Q: A serine that normally bears a phosphopantetheine arm marks this site on the carrier domain of the bifunctional isochorismate lyase / aryl carrier protein. The binder is an antibody Fv, numbered sequentially along each chain.

The target: MKPQKWTLEQIQQAVAEQLKIESNEIQDDDNLLLLGLDSVSLMTLVGQWRDAGANIEFQDLIEEPTLRDWLQRLND

The starting design: VH: QITLKESGPTLVKPTQTLTLTCTVSGFSLTSYLVHWIRQPPGKALEWLGVITNKGVKRYNAAFMSRLTITKDNSKNQVVLTMNNMDPVDTATYYCARSTVKDSYLDYWGQGTLVTVSS VL: DIQMTQSPSSLSASVGDRVTITCKASQDVYGFLAWYQQKPGKAPKLLIYDASKRFTGVPDRFSGSGYGTDFTFTISSLQPEDIATYFCQQYLFASQTFGQGTKLEIK

Predicted structure:
Amino acid sequence: MKPQKWTLEQIQQAVAEQLKIESNEIQDDDNLLLLGLDSVSLMTLVGQWRDAGANIEFQDLIEEPTLRDWLQRLND
Amino acid sequence: QITLKESGPTLVKPTQTLTLTCTVSGFSLTSYLVHWIRQPPGKALEWLGVITNKGVKRYNAAFMSRLTITKDNSKNQVVLTMNNMDPVDTATYYCARSTVKDSYLDYWGQGTLVTVSS
Amino acid sequence: DIQMTQSPSSLSASVGDRVTITCKASQDVYGFLAWYQQKPGKAPKLLIYDASKRFTGVPDRFSGSGYGTDFTFTISSLQPEDIATYFCQQYLFASQTFGQGTKLEIK
């Protein structure tokens, strides 16, 4: 089976829900950890995306914590 | 050249509100983050908070009930407001910048000593 | 909060000596660690970022190493102008913390 394709909007919305902010407040090159994502929120996102078929690990999201990089990693 | 400079009162009475202004030059507040850090005399540095290039604010949990950071991009100013000052808040206050990607602090202001005393 | 503990708190060394300072994080900070120099009465200056990368203009006698929780800062050959307090900083998440500092004096 091919991996599910994520869109920037889907990732942005998932992050916005964790941060409790509007999705349009997040730019694709913002450092998402500086915006407030922490270990708990990251584990939640990793779990949700792995359940949906993504091949990613917690450490992958820390290396380049931006929507732009996460979009690429989720769709690899 | 990249500069940051803190300005404001150097003496504050207990219970008063401290307002400090960081004026920046050589970079845009729409492209970099500005942090506030303080250093009590002879003690470790304490991170107070940050305002991002997009105006999102994050504060140290120990201070968040009395801390506000705002900015005016067109005036190149970042403002720290700290309510209910106490003598233990006596410290040198610094503003410093970081990139959007990483929060190491590449350029710092010279700092301003704020004394909280009757 | 992630606590940063430095060792030693102070040290005294001679010009030309190799100086080593350590920093331990209370939890994994991966490579998100910086080292600063602060001379008396002055603002801190960034020396090392990402655990091991020298900032622009920093002499090559200053180096850093480590990953995870254990980090080392080294001055390979101490110079008179290196009298300062040195401290580490973790910047993994938004809330950032600094080590308590190591005061370096010349004998």

How do the two meet?

A: All structures and outcomes here are computed predictions, untested by experiment. The heavy-chain loops cover target Leu34 and Leu35 and reach Asn31 and Glu64. Light-chain Tyr30, Phe32 and Leu92 gather around target Ile62. Each variant is compared with the template, the best design so far, and only improvements carry forward.

Q: What does heavy-chain T52D do?

A: It scores below the template. Thr52, in CDR-H2, has no steady target contact, yet with aspartate the complex cannot be placed reliably. A charge may be costly so near the hydrophobic target Leu35.

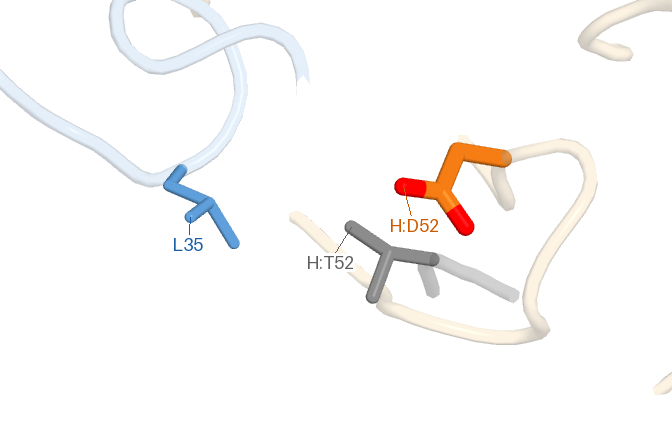
Heavy-chain T52D, with the old side chain in gray, the new one in orange and target Leu35 in blue. Each close-up shows one of several predicted models, with close polar atoms joined by dashes; the discussion ignores those that don't recur across predictions.

Q: And light-chain L92I?

A: It is predicted to be tolerated, with no gain. Leucine at this CDR-L3 position rests against target Ile62, whereas isoleucine only grazes target Leu33 and Ile62. A snug fit here seems dispensable.

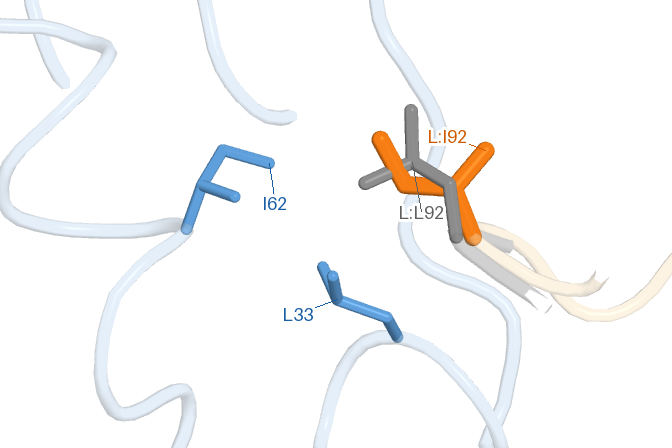
Light-chain L92I beside target Leu33 and Ile62.

Q: What about heavy-chain K101E with D102Y?

A: Predicted affinity falls. In CDR-H3, Lys101 makes a backbone hydrogen bond to target Asn31 and a salt bridge with Glu64, while heavy-chain Asp102 just brushes that asparagine. The variant has no dependable pose. Glutamate may repel target Glu64, but either substitution could be responsible.

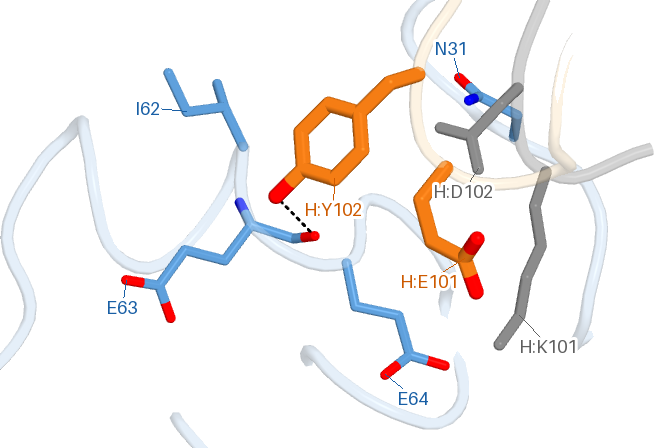
Heavy-chain K101E and D102Y with target Asn31, Ile62, Glu63 and Glu64.

Q: How does heavy-chain V56F fare?

A: It scores about level with the template. Valine in CDR-H2 lies against target Leu35, and phenylalanine keeps that contact while reaching Glu25. There appears to be room for a ring, but no reward for it.

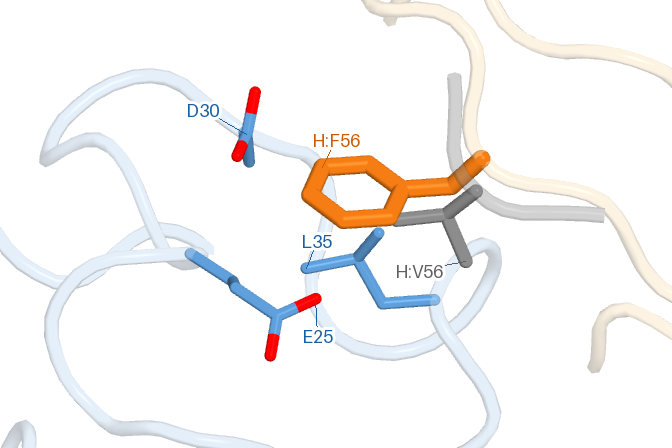
Heavy-chain V56F near target Glu25, Asp30 and Leu35.

Q: What happens with light-chain L92N?

A: This substitution is predicted to weaken binding. It removes the leucine touching target Ile62, and no reliable arrangement emerges. Since isoleucine is tolerated, hydrophobic character probably matters more here than exact shape.

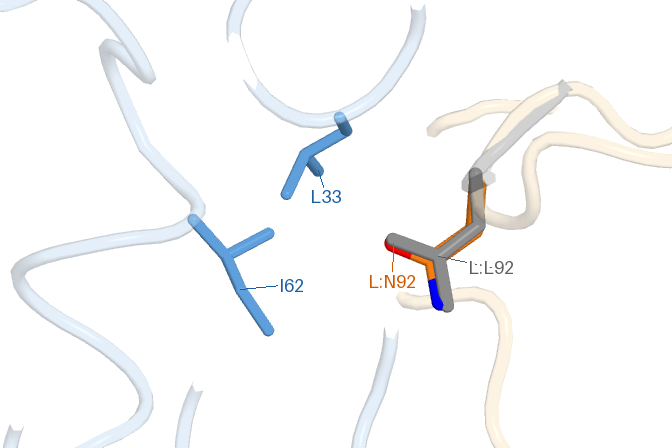
Light-chain L92N, laid onto the template's pose, with target Leu33 and Ile62.

Q: And heavy-chain K101L?

A: Predicted affinity hardly changes. Leucine gives up lysine's salt bridge and simply leans on target Glu64, while the backbone hydrogen bond to target Asn31 passes to heavy-chain Val100. Lysine's charge therefore looks replaceable.

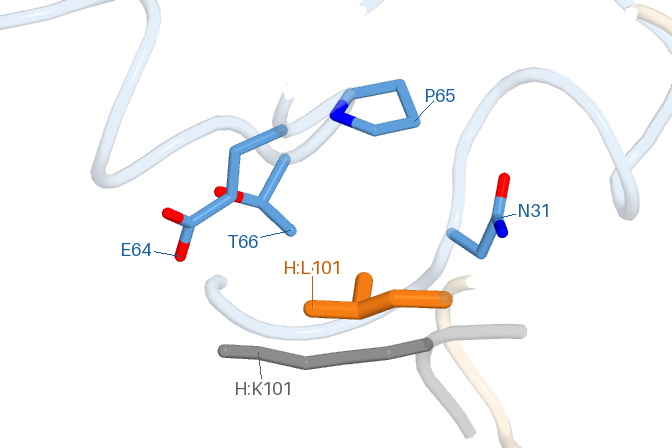
Heavy-chain K101L with target Asn31, Glu64, Pro65 and Thr66.

Q: What does heavy-chain N53S do?

A: It scores above the template and takes its place. Neither asparagine nor serine holds a steady target contact from this CDR-H2 position. Elsewhere, heavy-chain Val56 gains contact with target Glu25, light-chain Tyr67 loses its hydrogen bond to target Gln59, and light-chain Phe93 leaves target Ser39. These shifts do not clearly explain the gain.

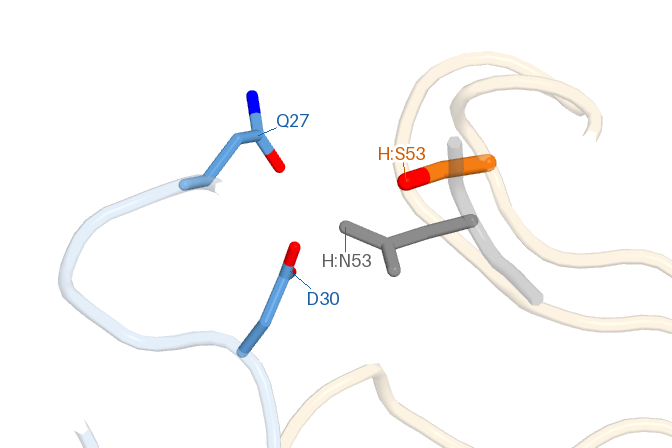
Heavy-chain N53S near target Gln27 and Asp30.

Q: How about heavy-chain R58Q?

A: It is predicted to be tolerated, and the template stands. Arg58, in CDR-H2, hydrogen-bonds to the backbone of target Leu35 and lies across Leu35 and Gly36. Glutamine loses the packing but keeps the bond, suggesting that the bond matters more than the charge.

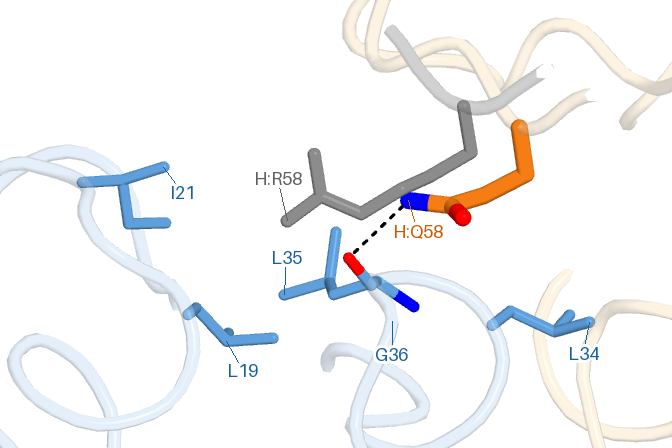
Heavy-chain R58Q with target Leu34, Leu35 and Gly36.

Q: And heavy-chain R58F?

A: Predicted affinity falls sharply, and the pose becomes uncertain. Unlike arginine and glutamine, phenylalanine has no side-chain donor for the backbone of target Leu35. That lack, or the rigid ring's bulk, may account for the loss.

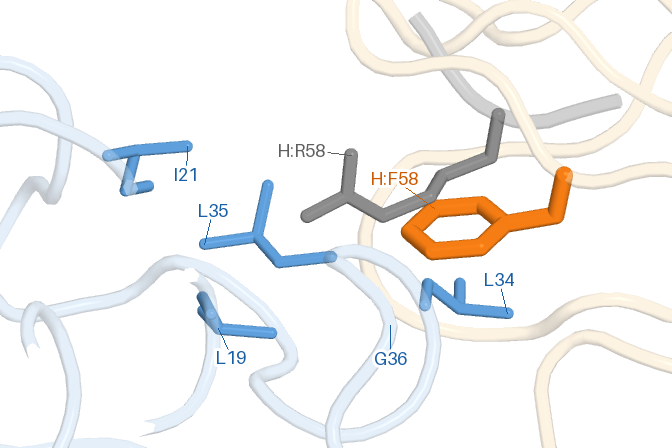
Heavy-chain R58F with target Leu19, Ile21, Leu35 and Gly36.

Q: What comes of heavy-chain K101R?

A: Predicted affinity rises greatly, and this variant becomes the template. The backbone hydrogen bond to target Asn31 stays, but arginine pairs with Asp69 instead of Glu64 and rests on Thr66. Its longer reach and broad charged tip plausibly suit this acidic patch. Heavy-chain Ser53 also gains a hydrogen bond to target Gln27, as does light-chain Tyr67 to target Glu63. Heavy-chain Val100 meets target Asp30, while heavy-chain Arg58 leaves target Gly36.

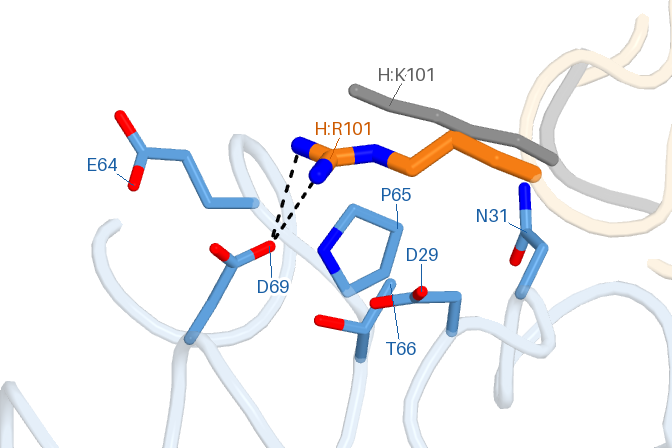
Heavy-chain K101R among target Asn31, Glu64, Thr66 and Asp69.

Q: What about light-chain A94V?

A: It scores much like the template. Both residues make a backbone-to-backbone hydrogen bond from CDR-L3 to target Leu33 and touch Leu34, and valine adds Gly36. Other changes may cancel out: for example, heavy-chain Arg58 gains a hydrogen bond to the backbone of target Leu19, but heavy-chain Arg101 loses its salt bridge with target Asp69.

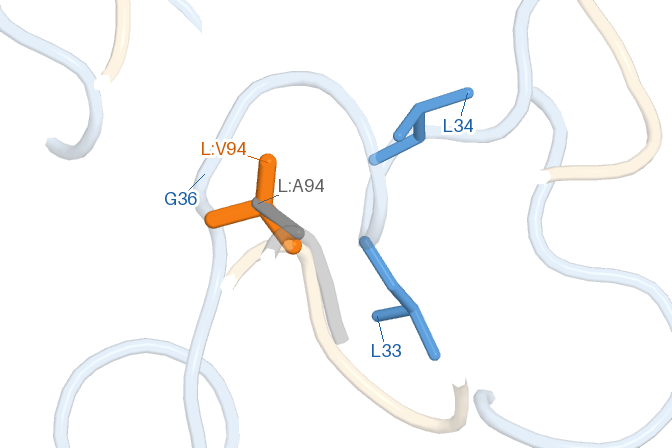
Light-chain A94V beside target Leu33, Leu34 and Gly36.

Q: And heavy-chain K54S?

A: Predicted affinity decreases. Lys54, in CDR-H2, stretches along target Glu25 and Gln27. Serine still touches Glu25 and hydrogen-bonds to its backbone, but misses Gln27. The hydrogen bonds from heavy-chain Ser53 and light-chain Tyr67 to target Gln27 and Glu63 also go, as does heavy-chain Val100's contact with target Asp30. The long side chain may help seat the loops.

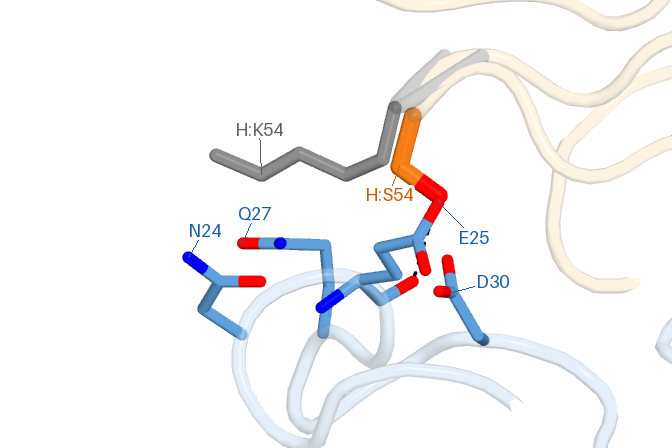
Heavy-chain K54S near target Asn24, Glu25 and Gln27.

Q: How does heavy-chain R101Y fare alongside light-chain F32L?

A: The pair is predicted to be severely damaging, with no trustworthy pose. Tyrosine cannot reproduce arginine's salt bridge with target Asp69, and leucine removes the CDR-L1 ring that lies on target Ile62. Their shares of the loss cannot be separated.

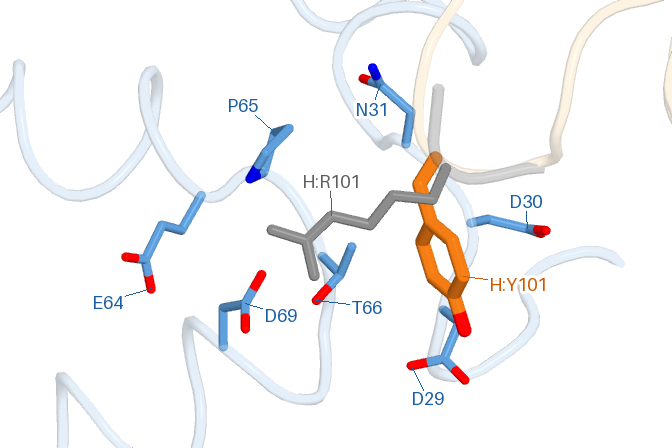
Heavy-chain R101Y, laid onto the template's pose, with target Asn31, Glu64, Thr66 and Asp69.

Q: What does heavy-chain V56R do?

A: It scores far below the template. Valine touches target Glu25 and Leu35, whereas arginine keeps only Leu35 and forms no salt bridge. Despite some new packing elsewhere, heavy-chain Ser53, Val100 and Arg101 lose their respective links to target Gln27, Asp30 and Asp69. Given that phenylalanine is tolerated in an earlier template, charge beside a hydrophobic patch seems a likelier problem than size.

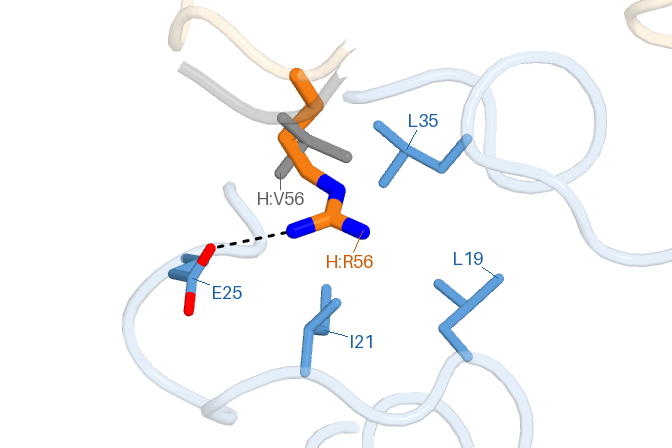
Heavy-chain V56R with target Leu19, Ile21, Glu25 and Leu35.

Q: And heavy-chain V100R together with light-chain G31K?

A: The pair is predicted to strengthen binding, and both substitutions enter the template. Val100, in CDR-H3, lies against target Asp29 and Asp30. Arginine forms salt bridges with both, touches Gln27 and keeps the backbone hydrogen bond with Asn31. In light-chain CDR-L1, Gly31 has no steady contact, but lysine pairs with target Glu64. Both changes complement acidic surface, though neither can be credited alone.

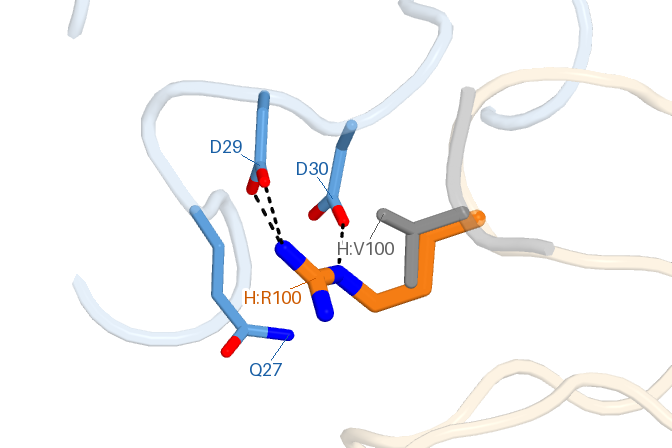
Heavy-chain V100R beside target Gln27, Asp29 and Asp30.

Q: What about heavy-chain K54H?

A: It is predicted to be damaging. Histidine touches target Glu25 and Gln27 just as lysine does. Heavy-chain Val56 trades target Ile21 for Leu35, and light-chain Phe93 reaches target Leu37. The contacts offer no clear cause, though a mostly neutral histidine may suit the acidic surroundings less well.

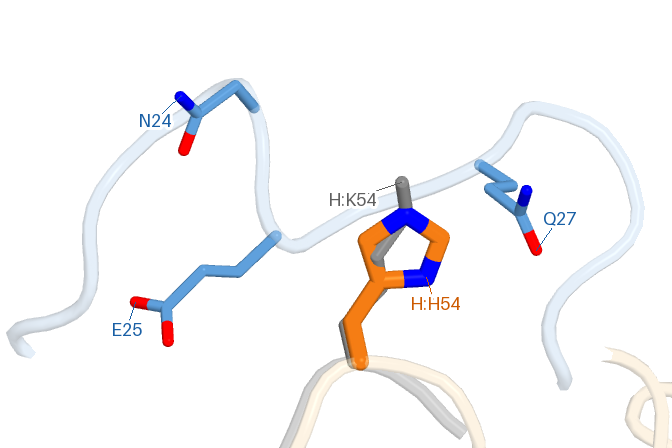
Heavy-chain K54H near target Asn24, Glu25 and Gln27.

Q: And heavy-chain K54G?

A: Predicted affinity falls. Glycine loses target Glu25 and scarcely reaches Gln27. Heavy-chain Val56 again moves from target Ile21 to Leu35, and heavy-chain Arg100 adds contacts with target Gln27 and Asp29 without making up the loss. Together with serine and histidine, this suggests that lysine's length, charge or both are useful.

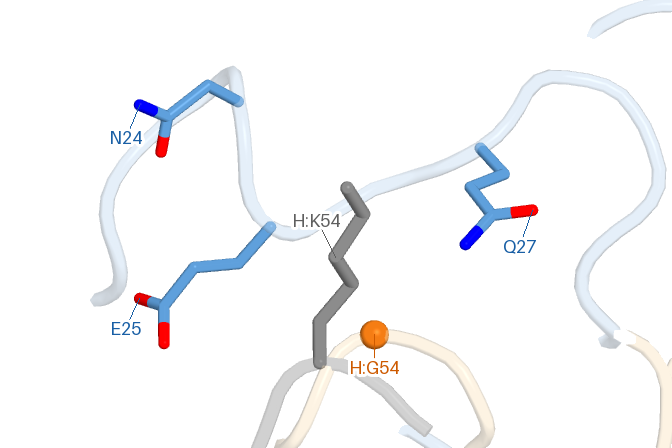
Heavy-chain K54G with target Asn24, Glu25 and Gln27.

Q: How does light-chain F32Y fare?

A: Predicted affinity stays about the same, so phenylalanine remains. Its ring touches target Ile62 and Glu63. Tyrosine loses Glu63 but keeps Ile62 and hydrogen-bonds to its backbone, and light-chain Phe93 also reaches that isoleucine. The new bond may only repay the cost of taking the hydroxyl out of water.

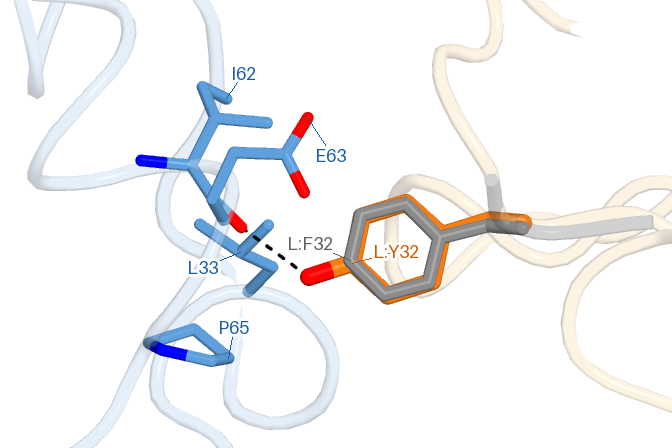
Light-chain F32Y with target Leu33, Ile62, Glu63 and Pro65.

Q: Which design is best overall?

A: The one carrying heavy-chain N53S, V100R and K101R with light-chain G31K. It scores far above the start, and its interface is predicted with confidence.

Its sequence: VH: QITLKESGPTLVKPTQTLTLTCTVSGFSLTSYLVHWIRQPPGKALEWLGVITSKGVKRYNAAFMSRLTITKDNSKNQVVLTMNNMDPVDTATYYCARSTRRDSYLDYWGQGTLVTVSS VL: DIQMTQSPSSLSASVGDRVTITCKASQDVYKFLAWYQQKPGKAPKLLIYDASKRFTGVPDRFSGSGYGTDFTFTISSLQPEDIATYFCQQYLFASQTFGQGTKLEIK

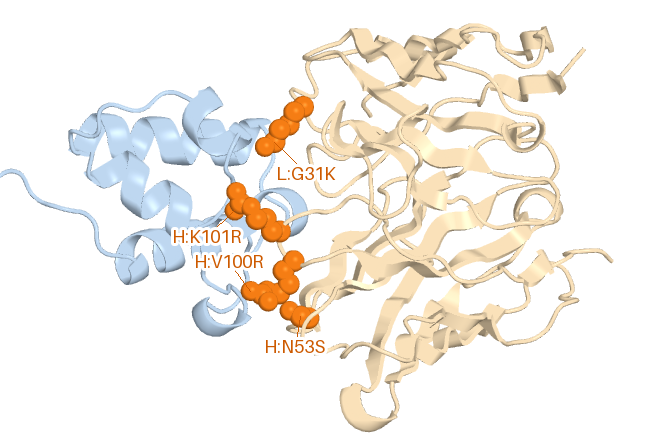
The whole final complex, with the target in pale blue, the binder in pale orange and side chains that differ from the start as orange spheres.

Q: What does this target want from a binder?

A: The predictions favor long, positive side chains facing its acidic residues. The clearest cases are heavy-chain Arg101, by target Glu64 and Asp69, and heavy-chain Lys54, by target Glu25. Heavy-chain Arg100 and light-chain Lys31 are favored as a pair. Heavy-chain position 53 prefers serine to asparagine, and position 58 suits a flexible hydrogen-bond donor, arginine or glutamine, for the backbone of target Leu35.

At the hydrophobic patches, they favor nonpolar residues at heavy-chain 56 and light-chain 92, and accept phenylalanine or tyrosine at light-chain 32, against target Ile62. They disfavor aspartate at heavy-chain 52, arginine at 56, phenylalanine at 58 and shorter residues at 54, along with asparagine at light-chain 92. Even on this acidic target, added positive charge appears to help only where it reaches an acidic partner.